Fitting a nanobody to the UPF0235 protein ENK50_12285

This site on ENK50_12285, a UPF0235 protein from Gammaproteobacteria, mixes prolines and aromatic rings with charged side chains and exposed backbone. A binder has to cover the nonpolar surfaces while leaving the polar groups a partner or access to water.

Target sequence: MNGGGSAAWYRWEGDDLLLSLRVQPRASRDGFVAPHGDSYKIRITAPPVEGKANAHLLRFLARAFGVGRRDVTLTSGGNSRNKGVRIHAPRRLPIPVEHP

Starting nanobody: EVQLVESGGGVVQPGGSLRLSCAASGFTFSKYSLYWYRQAAGIERELIASIFRNGIIYYVDSVKGRFTISRDNSENTMYLQMNSLRAEDTGLYYCAAFRPRDSRLSIGNLKFYWGQGTLVTVSS

Predicted structure:
């Protein structure tokens, strides 16, 4: 299988990275899966309780991208598994989001 | 036209080592960031290591200190040295390549390319 398709899961606005994510809650561990349609799929351990899942997701992203919690914000999808997130000035890029 | 072929998989005992290779044809590796993914039975594949065009490397916590990713752009080959292997490392290992867009001009042709996979079995 030779994978292909558009890379729609991210864009950059200056120093900010904007991500389109597909979130799977109640996983056995947090982790980055792979591209999923126009999103990047992520697993998190948190239950699918809206506030807890969102808070857990943002903490996971802050750690993975090497920023403080205040530098990661949810831009869309508060009650949806399809979430938009903004990361200010990430210090690490663990997934394929290169474009600065 | 882009093709990625993994090799080096096999059966190994816990604590053992394997070295995986990913050979490319149809493109120049130096323009791509490269990735190793792992797929255990019954779960979706997951990212385990990345090596970017600029040499920056990322590992997931479960493989840090045990696995080493590297690339040889002159040979169009990426490697994954896997040491201290555990039963939970068993799975199908895929290489992947992604070309970062340099230009503001072509948005819709960013592609994520996959290899066919090589099987690693860690079993006593």
């Amino acid at each position: 299988m030779n994978g292909g398709g558009s890379a729609a899961w991210y864009r950059w606005e200056g120093d900010d990275l904007l991500l389109s994510l597909r979130v799977q809650p109640r996983a056995s561990r947090d982790g980055f899966v792979a591209p999923h349609g126009d999103s990047y799929k992520i697993r998190i351990t948190a239950p699918p309780v809206e506030g807890k899942a969102n808070a857990h997701l943002l903490r996971f992203l802050a750690r993975a991208f090497g920023v403080g919690r205040r530098d990661v914000t949810l831009t869309s999808g508060g009650n949806s598994r399809n979430k938009g997130v903004r990361i200010h000035a990430p210090r690490r890029l663990p997934i394929p989001v290169e474009h600065p | 036209e882009v093709q990625l072929v993994e090799s080096g998989g096999g059966v190994v005992q816990p604590g053992g080592s394997l070295r995986l290779s990913c050979a490319a044809s149809g493109f120049t590796f130096s323009k791509y960031s490269l990735y190793w993914y792992r797929q255990a039975a019954g779960i979706e594949r997951e990212l385990i290591a990345s090596i970017f065009r600029n040499g920056i490397i990322y590992y997931v916590d479960s493989v840090k200190g045990r696995f080493t990713i590297s690339r040889d752009n002159s040979e169009n080959t990426m490697y994954l040295q896997m040491n201290s292997l555990r039963a939970e490392d068993t799975g199908l290992y895929y290489c992947a390549a992604f070309r970062p867009r340099d230009s503001r001009l072509s948005i819709g042709n960013l592609k994520f390319y996959w290899g066919q996979g090589t099987l690693v079995t860690v079993s006593s």

Residues are numbered sequentially along each chain, not by an antibody scheme. At the start, the binder's CDR loops gather around the target loop from Leu93 to Glu98, while its framework meets target strand residues between Phe32 and Arg43. Nothing here is measured in a laboratory: both structures and outcomes are computed. Each variant is compared with the incumbent, the best design so far.

1. Would S50K strengthen the binder's grip on the target? Prediction: No, it weakens the grip greatly. Ser50 in CDR2 hydrogen-bonds to the backbone of target Pro94. With lysine, the binder cannot be placed reliably, perhaps because so long a side chain has no room where the small hydroxyl fits.

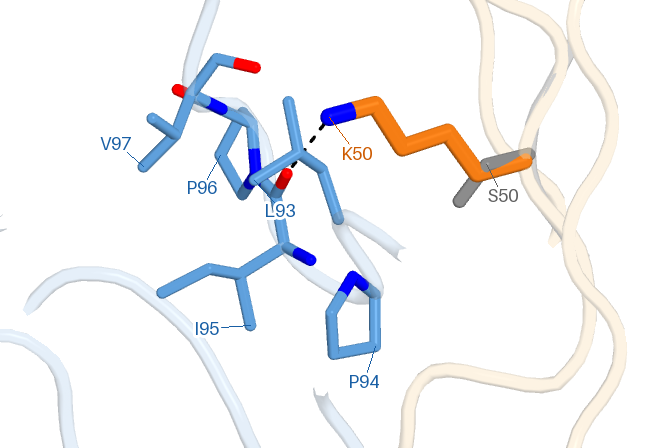
S50K, with the old side chain gray, the new one orange and target residues Leu93 to Val97 blue. Each close-up shows one of several predicted models, with close polar atoms joined by dashes; the discussion ignores those that don't recur across predictions.

2. Would the F52P variant bind better or worse than the incumbent? Prediction: Far better, and it becomes the incumbent. Phe52 in CDR2 lies against target Leu93 and Glu98, whereas proline only grazes Leu93. Binder Tyr35 gains target Ile95, binder Leu47 shifts from Ile95 to Pro94, and target Arg92 exchanges the like charge of binder Lys64 for contact with binder Ile56. Removing the bulky ring may let the surrounding interface settle.

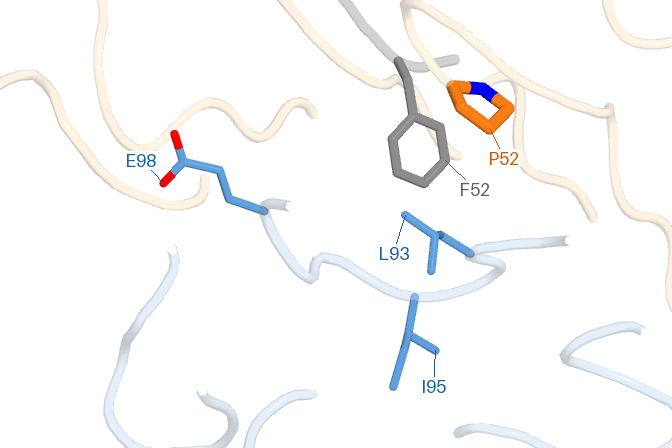
F52P beside target Leu93, Ile95 and Glu98.

3. Is the binder improved by P100G? Prediction: It appears so, and the change is kept. Pro100 in CDR3 rests against target Glu98, while glycine forms a backbone hydrogen bond to it. Proline has no backbone NH and restricts loop shape, so replacing it probably makes that bond possible.

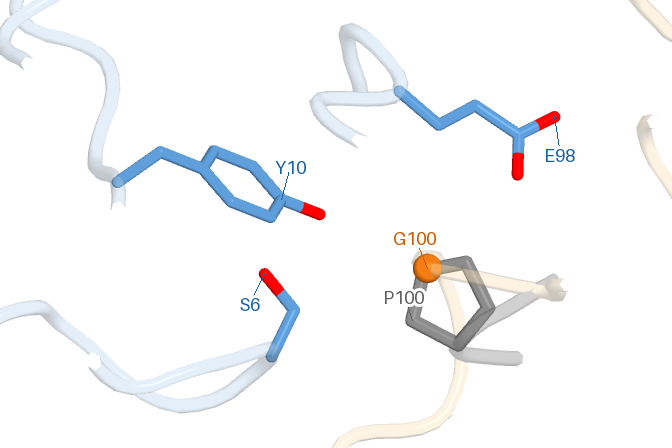
P100G with target Ser6, Tyr10 and Glu98.

4. Does binding drop with P52M? Prediction: Yes, it drops, so Pro52 stays. Methionine makes fuller contact with target Leu93, as the original phenylalanine does, yet both fare worse than proline. A compact side chain or a constrained CDR2 backbone seems to matter more than that contact.

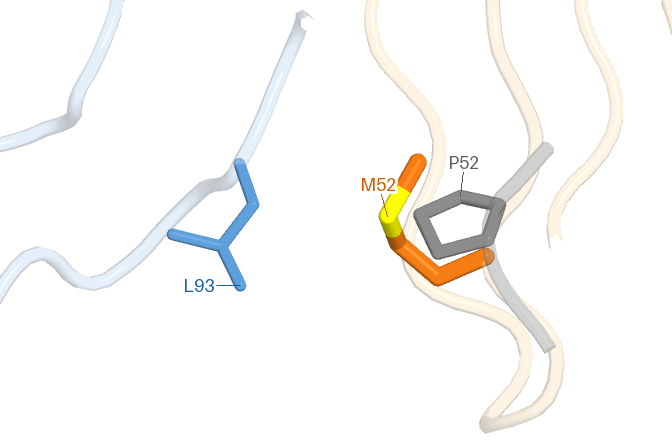
P52M next to target Leu93.

5. Would I107G tighten the binder's hold? Prediction: No, binding stays roughly where it is, and the change is not kept. Neither residue at this CDR3 position touches the target consistently, which may be why the hydrophobic side chain is dispensable.

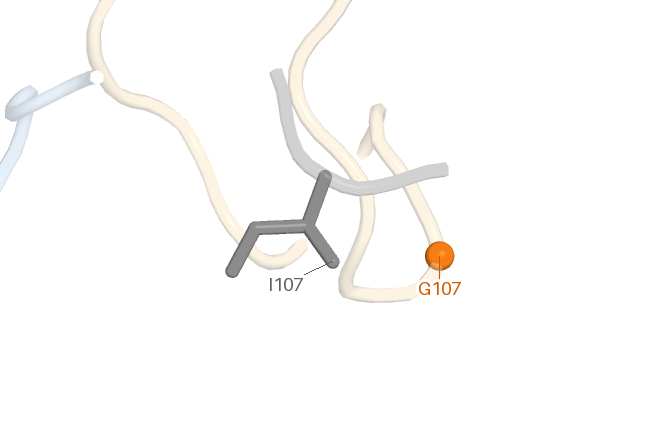
I107G, with the old binder laid onto the new pose and no target residue near enough to draw.

6. Would the F98P variant bind better or worse than the incumbent? Prediction: Far worse. Phe98 in CDR3 nestles against target Trp9, Tyr10 and Pro96, ring-bearing residues that suit an aromatic partner. The proline variant yields no dependable arrangement of the complex, plausibly through lost packing or a distorted loop.

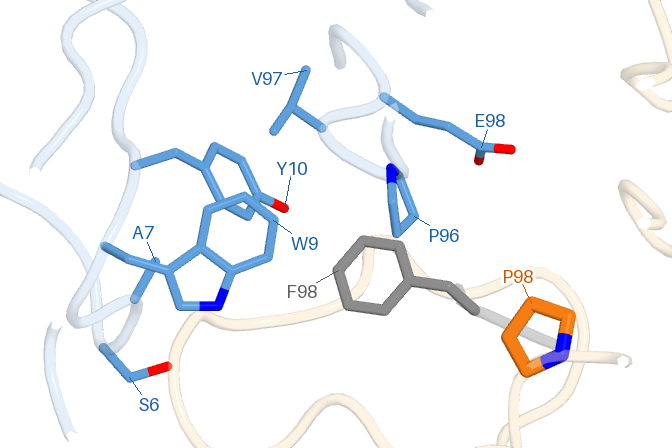
F98P among target residues including Trp9, Tyr10, Pro96 and Glu98.

7. Is the binder improved by S106V? Prediction: It appears not; little changes, and Ser106 stays. Neither serine nor valine at this CDR3 position has a lasting target contact. Binder Phe98 picks up target Ala7, without evident benefit.

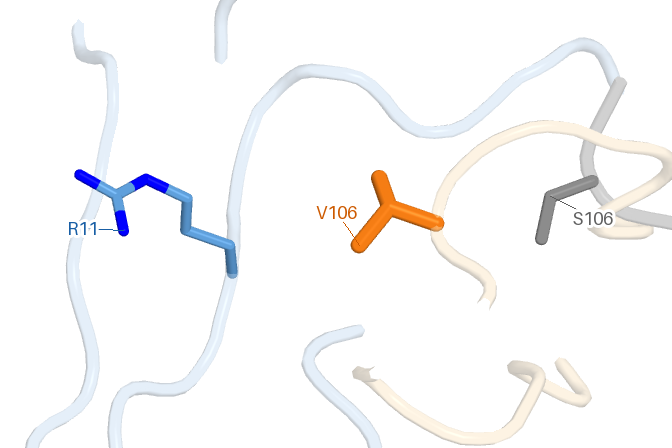
S106V and target Arg11, with the old binder laid onto the new pose.

8. Judge the G100R variant: does binding drop? Prediction: No, it holds steady, and Gly100 is retained. Arginine keeps the backbone hydrogen bond to target Glu98 and adds packing against target Glu98 and Pro100, while binder Phe98 trades target Trp9 for Ala7. Glycine and arginine share the bond that proline lacks here, suggesting that the backbone matters more than side-chain size.

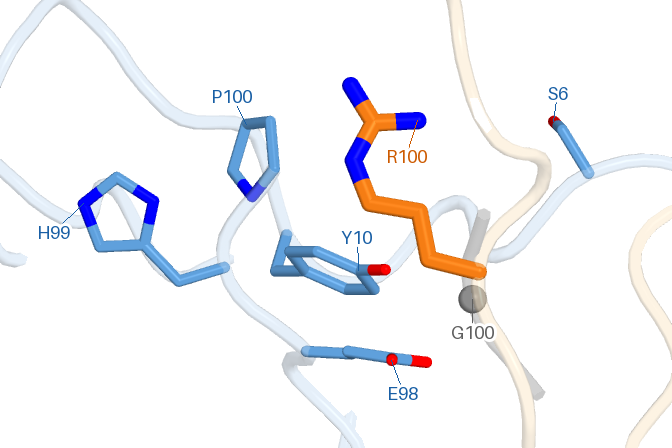
G100R with target Ser6, Tyr10, Glu98, His99 and Pro100.

9. Would F98V strengthen the grip? Prediction: No, it weakens it sharply. Valine keeps target Pro96 but loses Trp9 and Tyr10, and binder Gly100 loses its bond to target Glu98. New contacts from binder Ser33 to target Glu98 and from binder Leu110 to target Tyr10 do not compensate. Hydrophobicity without the ring's reach appears insufficient.

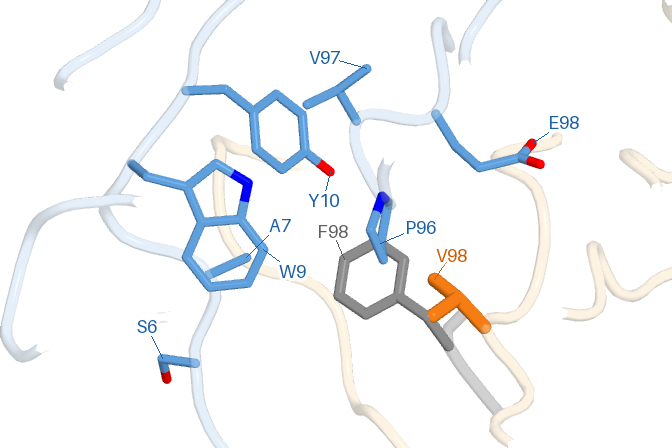
F98V among target residues including Trp9, Tyr10, Pro96 and Glu98.

10. Would the F112I variant bind better or worse than the incumbent? Prediction: Better, so it joins F52P and P100G. Phe112 in CDR3 touches target Pro35 and Pro96; isoleucine keeps both and adds Trp9. Binder Phe98 gains target Glu98 and binder Leu110 gains target Ser6, though binder Tyr37 loses target Ala34. The smaller, branched side chain may fit this nonpolar patch more snugly.

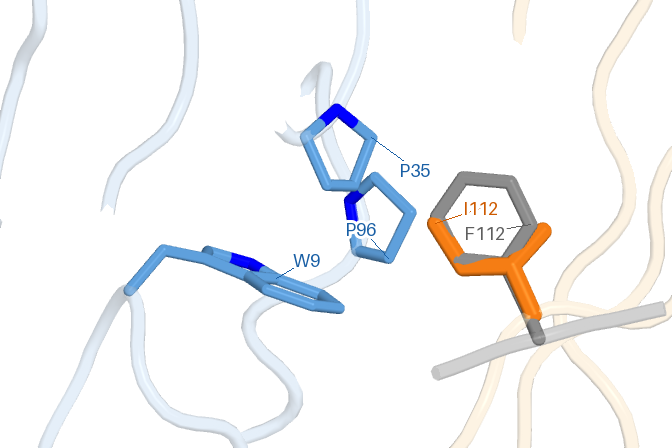
F112I beside target Trp9, Pro35 and Pro96.

11. Is the binder improved by F98W? Prediction: It appears not; binding worsens. Tryptophan still meets target Trp9, Tyr10 and Pro96 but loses Glu98, while binder Glu44 gains a backbone hydrogen bond to target Arg43. The larger ring may sit awkwardly in a space that suits phenylalanine.

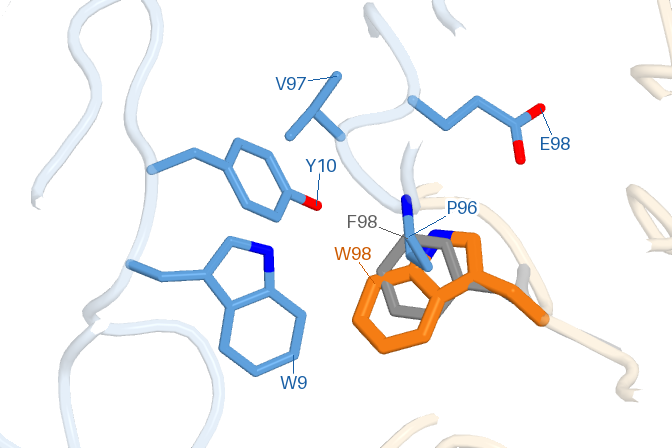
F98W with target Trp9, Tyr10 and Pro96 to Glu98.

12. Does binding drop with L110S? Prediction: No, it holds steady, and the incumbent stands. Leu110 in CDR3 lies along target Gly5, Ser6 and Ala7, contacts that serine gives up. This stretch near the target's N terminus may be too flexible to reward packing.

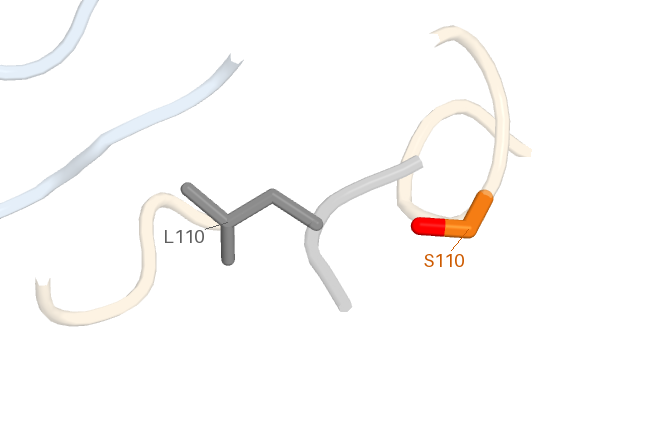
L110S, with the old binder laid onto the new pose and no target residue close enough to show.

13. Would I57T strengthen the binder's hold? Prediction: No, binding is about the same, and Ile57 stays. Either residue at this CDR2 position only brushes target Arg92, so added polarity probably has little to act on. Elsewhere, binder Ser50 gains packing against target Pro94, and binder Trp114 loses target Ala34.

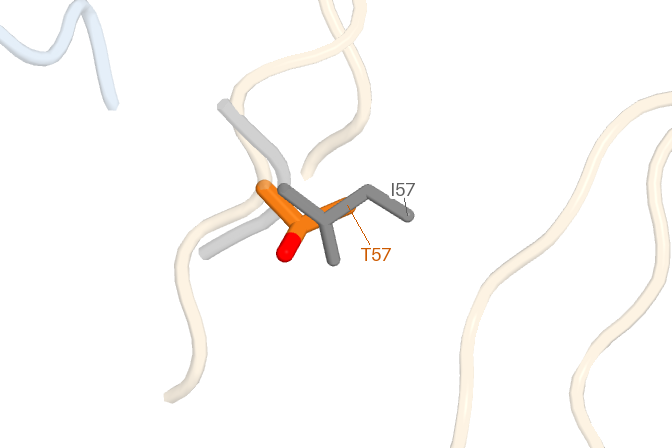
I57T, with no target residue near enough to draw.

14. With Ile112 now in place, would the F98P variant bind better or worse than the incumbent? Prediction: Worse. Proline retains target Pro96 but gives up Trp9, Tyr10 and Glu98. Target Glu98 also loses its salt bridge with binder Arg53 and its hydrogen bond with binder Gly100. Binder Tyr58 gains target Arg92, and binder Leu110 trades target Ser6 for Pro96. As with valine, the losses suggest that the ring also supports neighboring contacts.

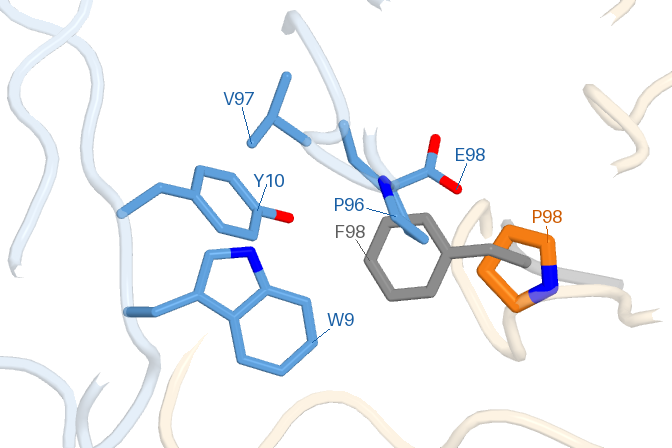
F98P with target Trp9, Tyr10 and Pro96 to Glu98.

15. Is the binder improved by N109S? Prediction: It appears not; binding is much the same, and Asn109 stays. Neither polar side chain at this CDR3 position engages the target steadily, so there is probably little to gain or lose.

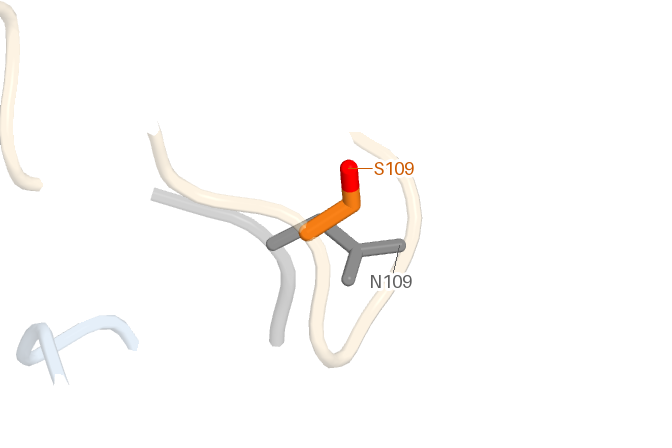
N109S, with no target residue close enough to show.

16. Judge the Y35L variant: does binding drop? Prediction: Yes, it drops steeply. Tyr35 in CDR1 lies against target Ile95 and Pro96, and with leucine no trustworthy placement emerges. Aromatic faces pack well against proline, and the shorter aliphatic side chain probably cannot replace that surface.

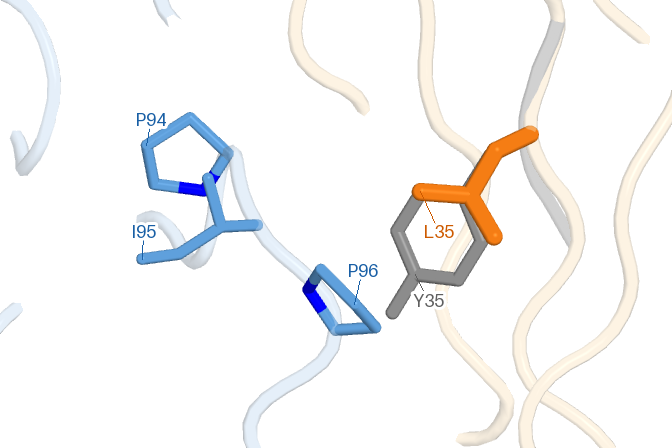
Y35L beside target Pro94, Ile95 and Pro96.

The best design carries F52P, P100G and F112I and is predicted to bind far better than the starting nanobody.

Final sequence: EVQLVESGGGVVQPGGSLRLSCAASGFTFSKYSLYWYRQAAGIERELIASIPRNGIIYYVDSVKGRFTISRDNSENTMYLQMNSLRAEDTGLYYCAAFRGRDSRLSIGNLKIYWGQGTLVTVSS

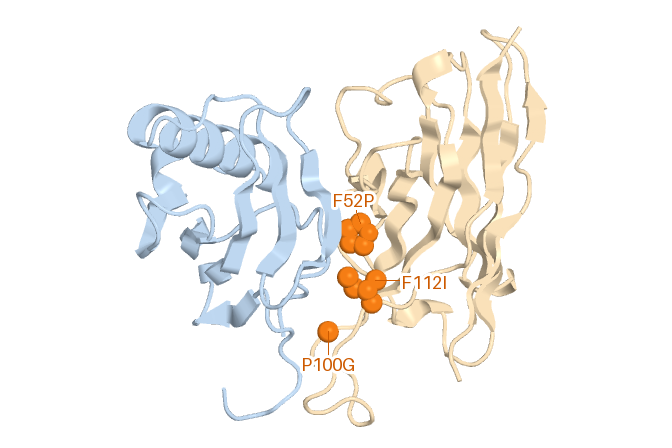
The whole final complex, with the target pale blue, the binder pale orange and the side chains that differ from the start as orange spheres.

The predictions favor a binder that fits closely around target Pro94 to Glu98 and the nearby Trp9 and Tyr10. On the binder, that means aromatic Tyr35 and Phe98, the small hydrogen-bonding Ser50, compact Pro52 and branched Ile112. Position 100 needs a backbone able to bond to target Glu98, which glycine and arginine both supply.

The modelled framework adds a backbone hydrogen bond from Leu47 to target Phe32, and salt bridges from Glu44 to target Lys41, Glu46 to target Arg29 and Arg43, and Asp61 to target Arg63, although no variant tests them. The changes tried at binder positions 57, 106, 107, 109 and 110 make little difference. The predictions disfavor lysine at 50, leucine at 35, phenylalanine or methionine at 52, proline at 100, and valine, proline or tryptophan in place of Phe98.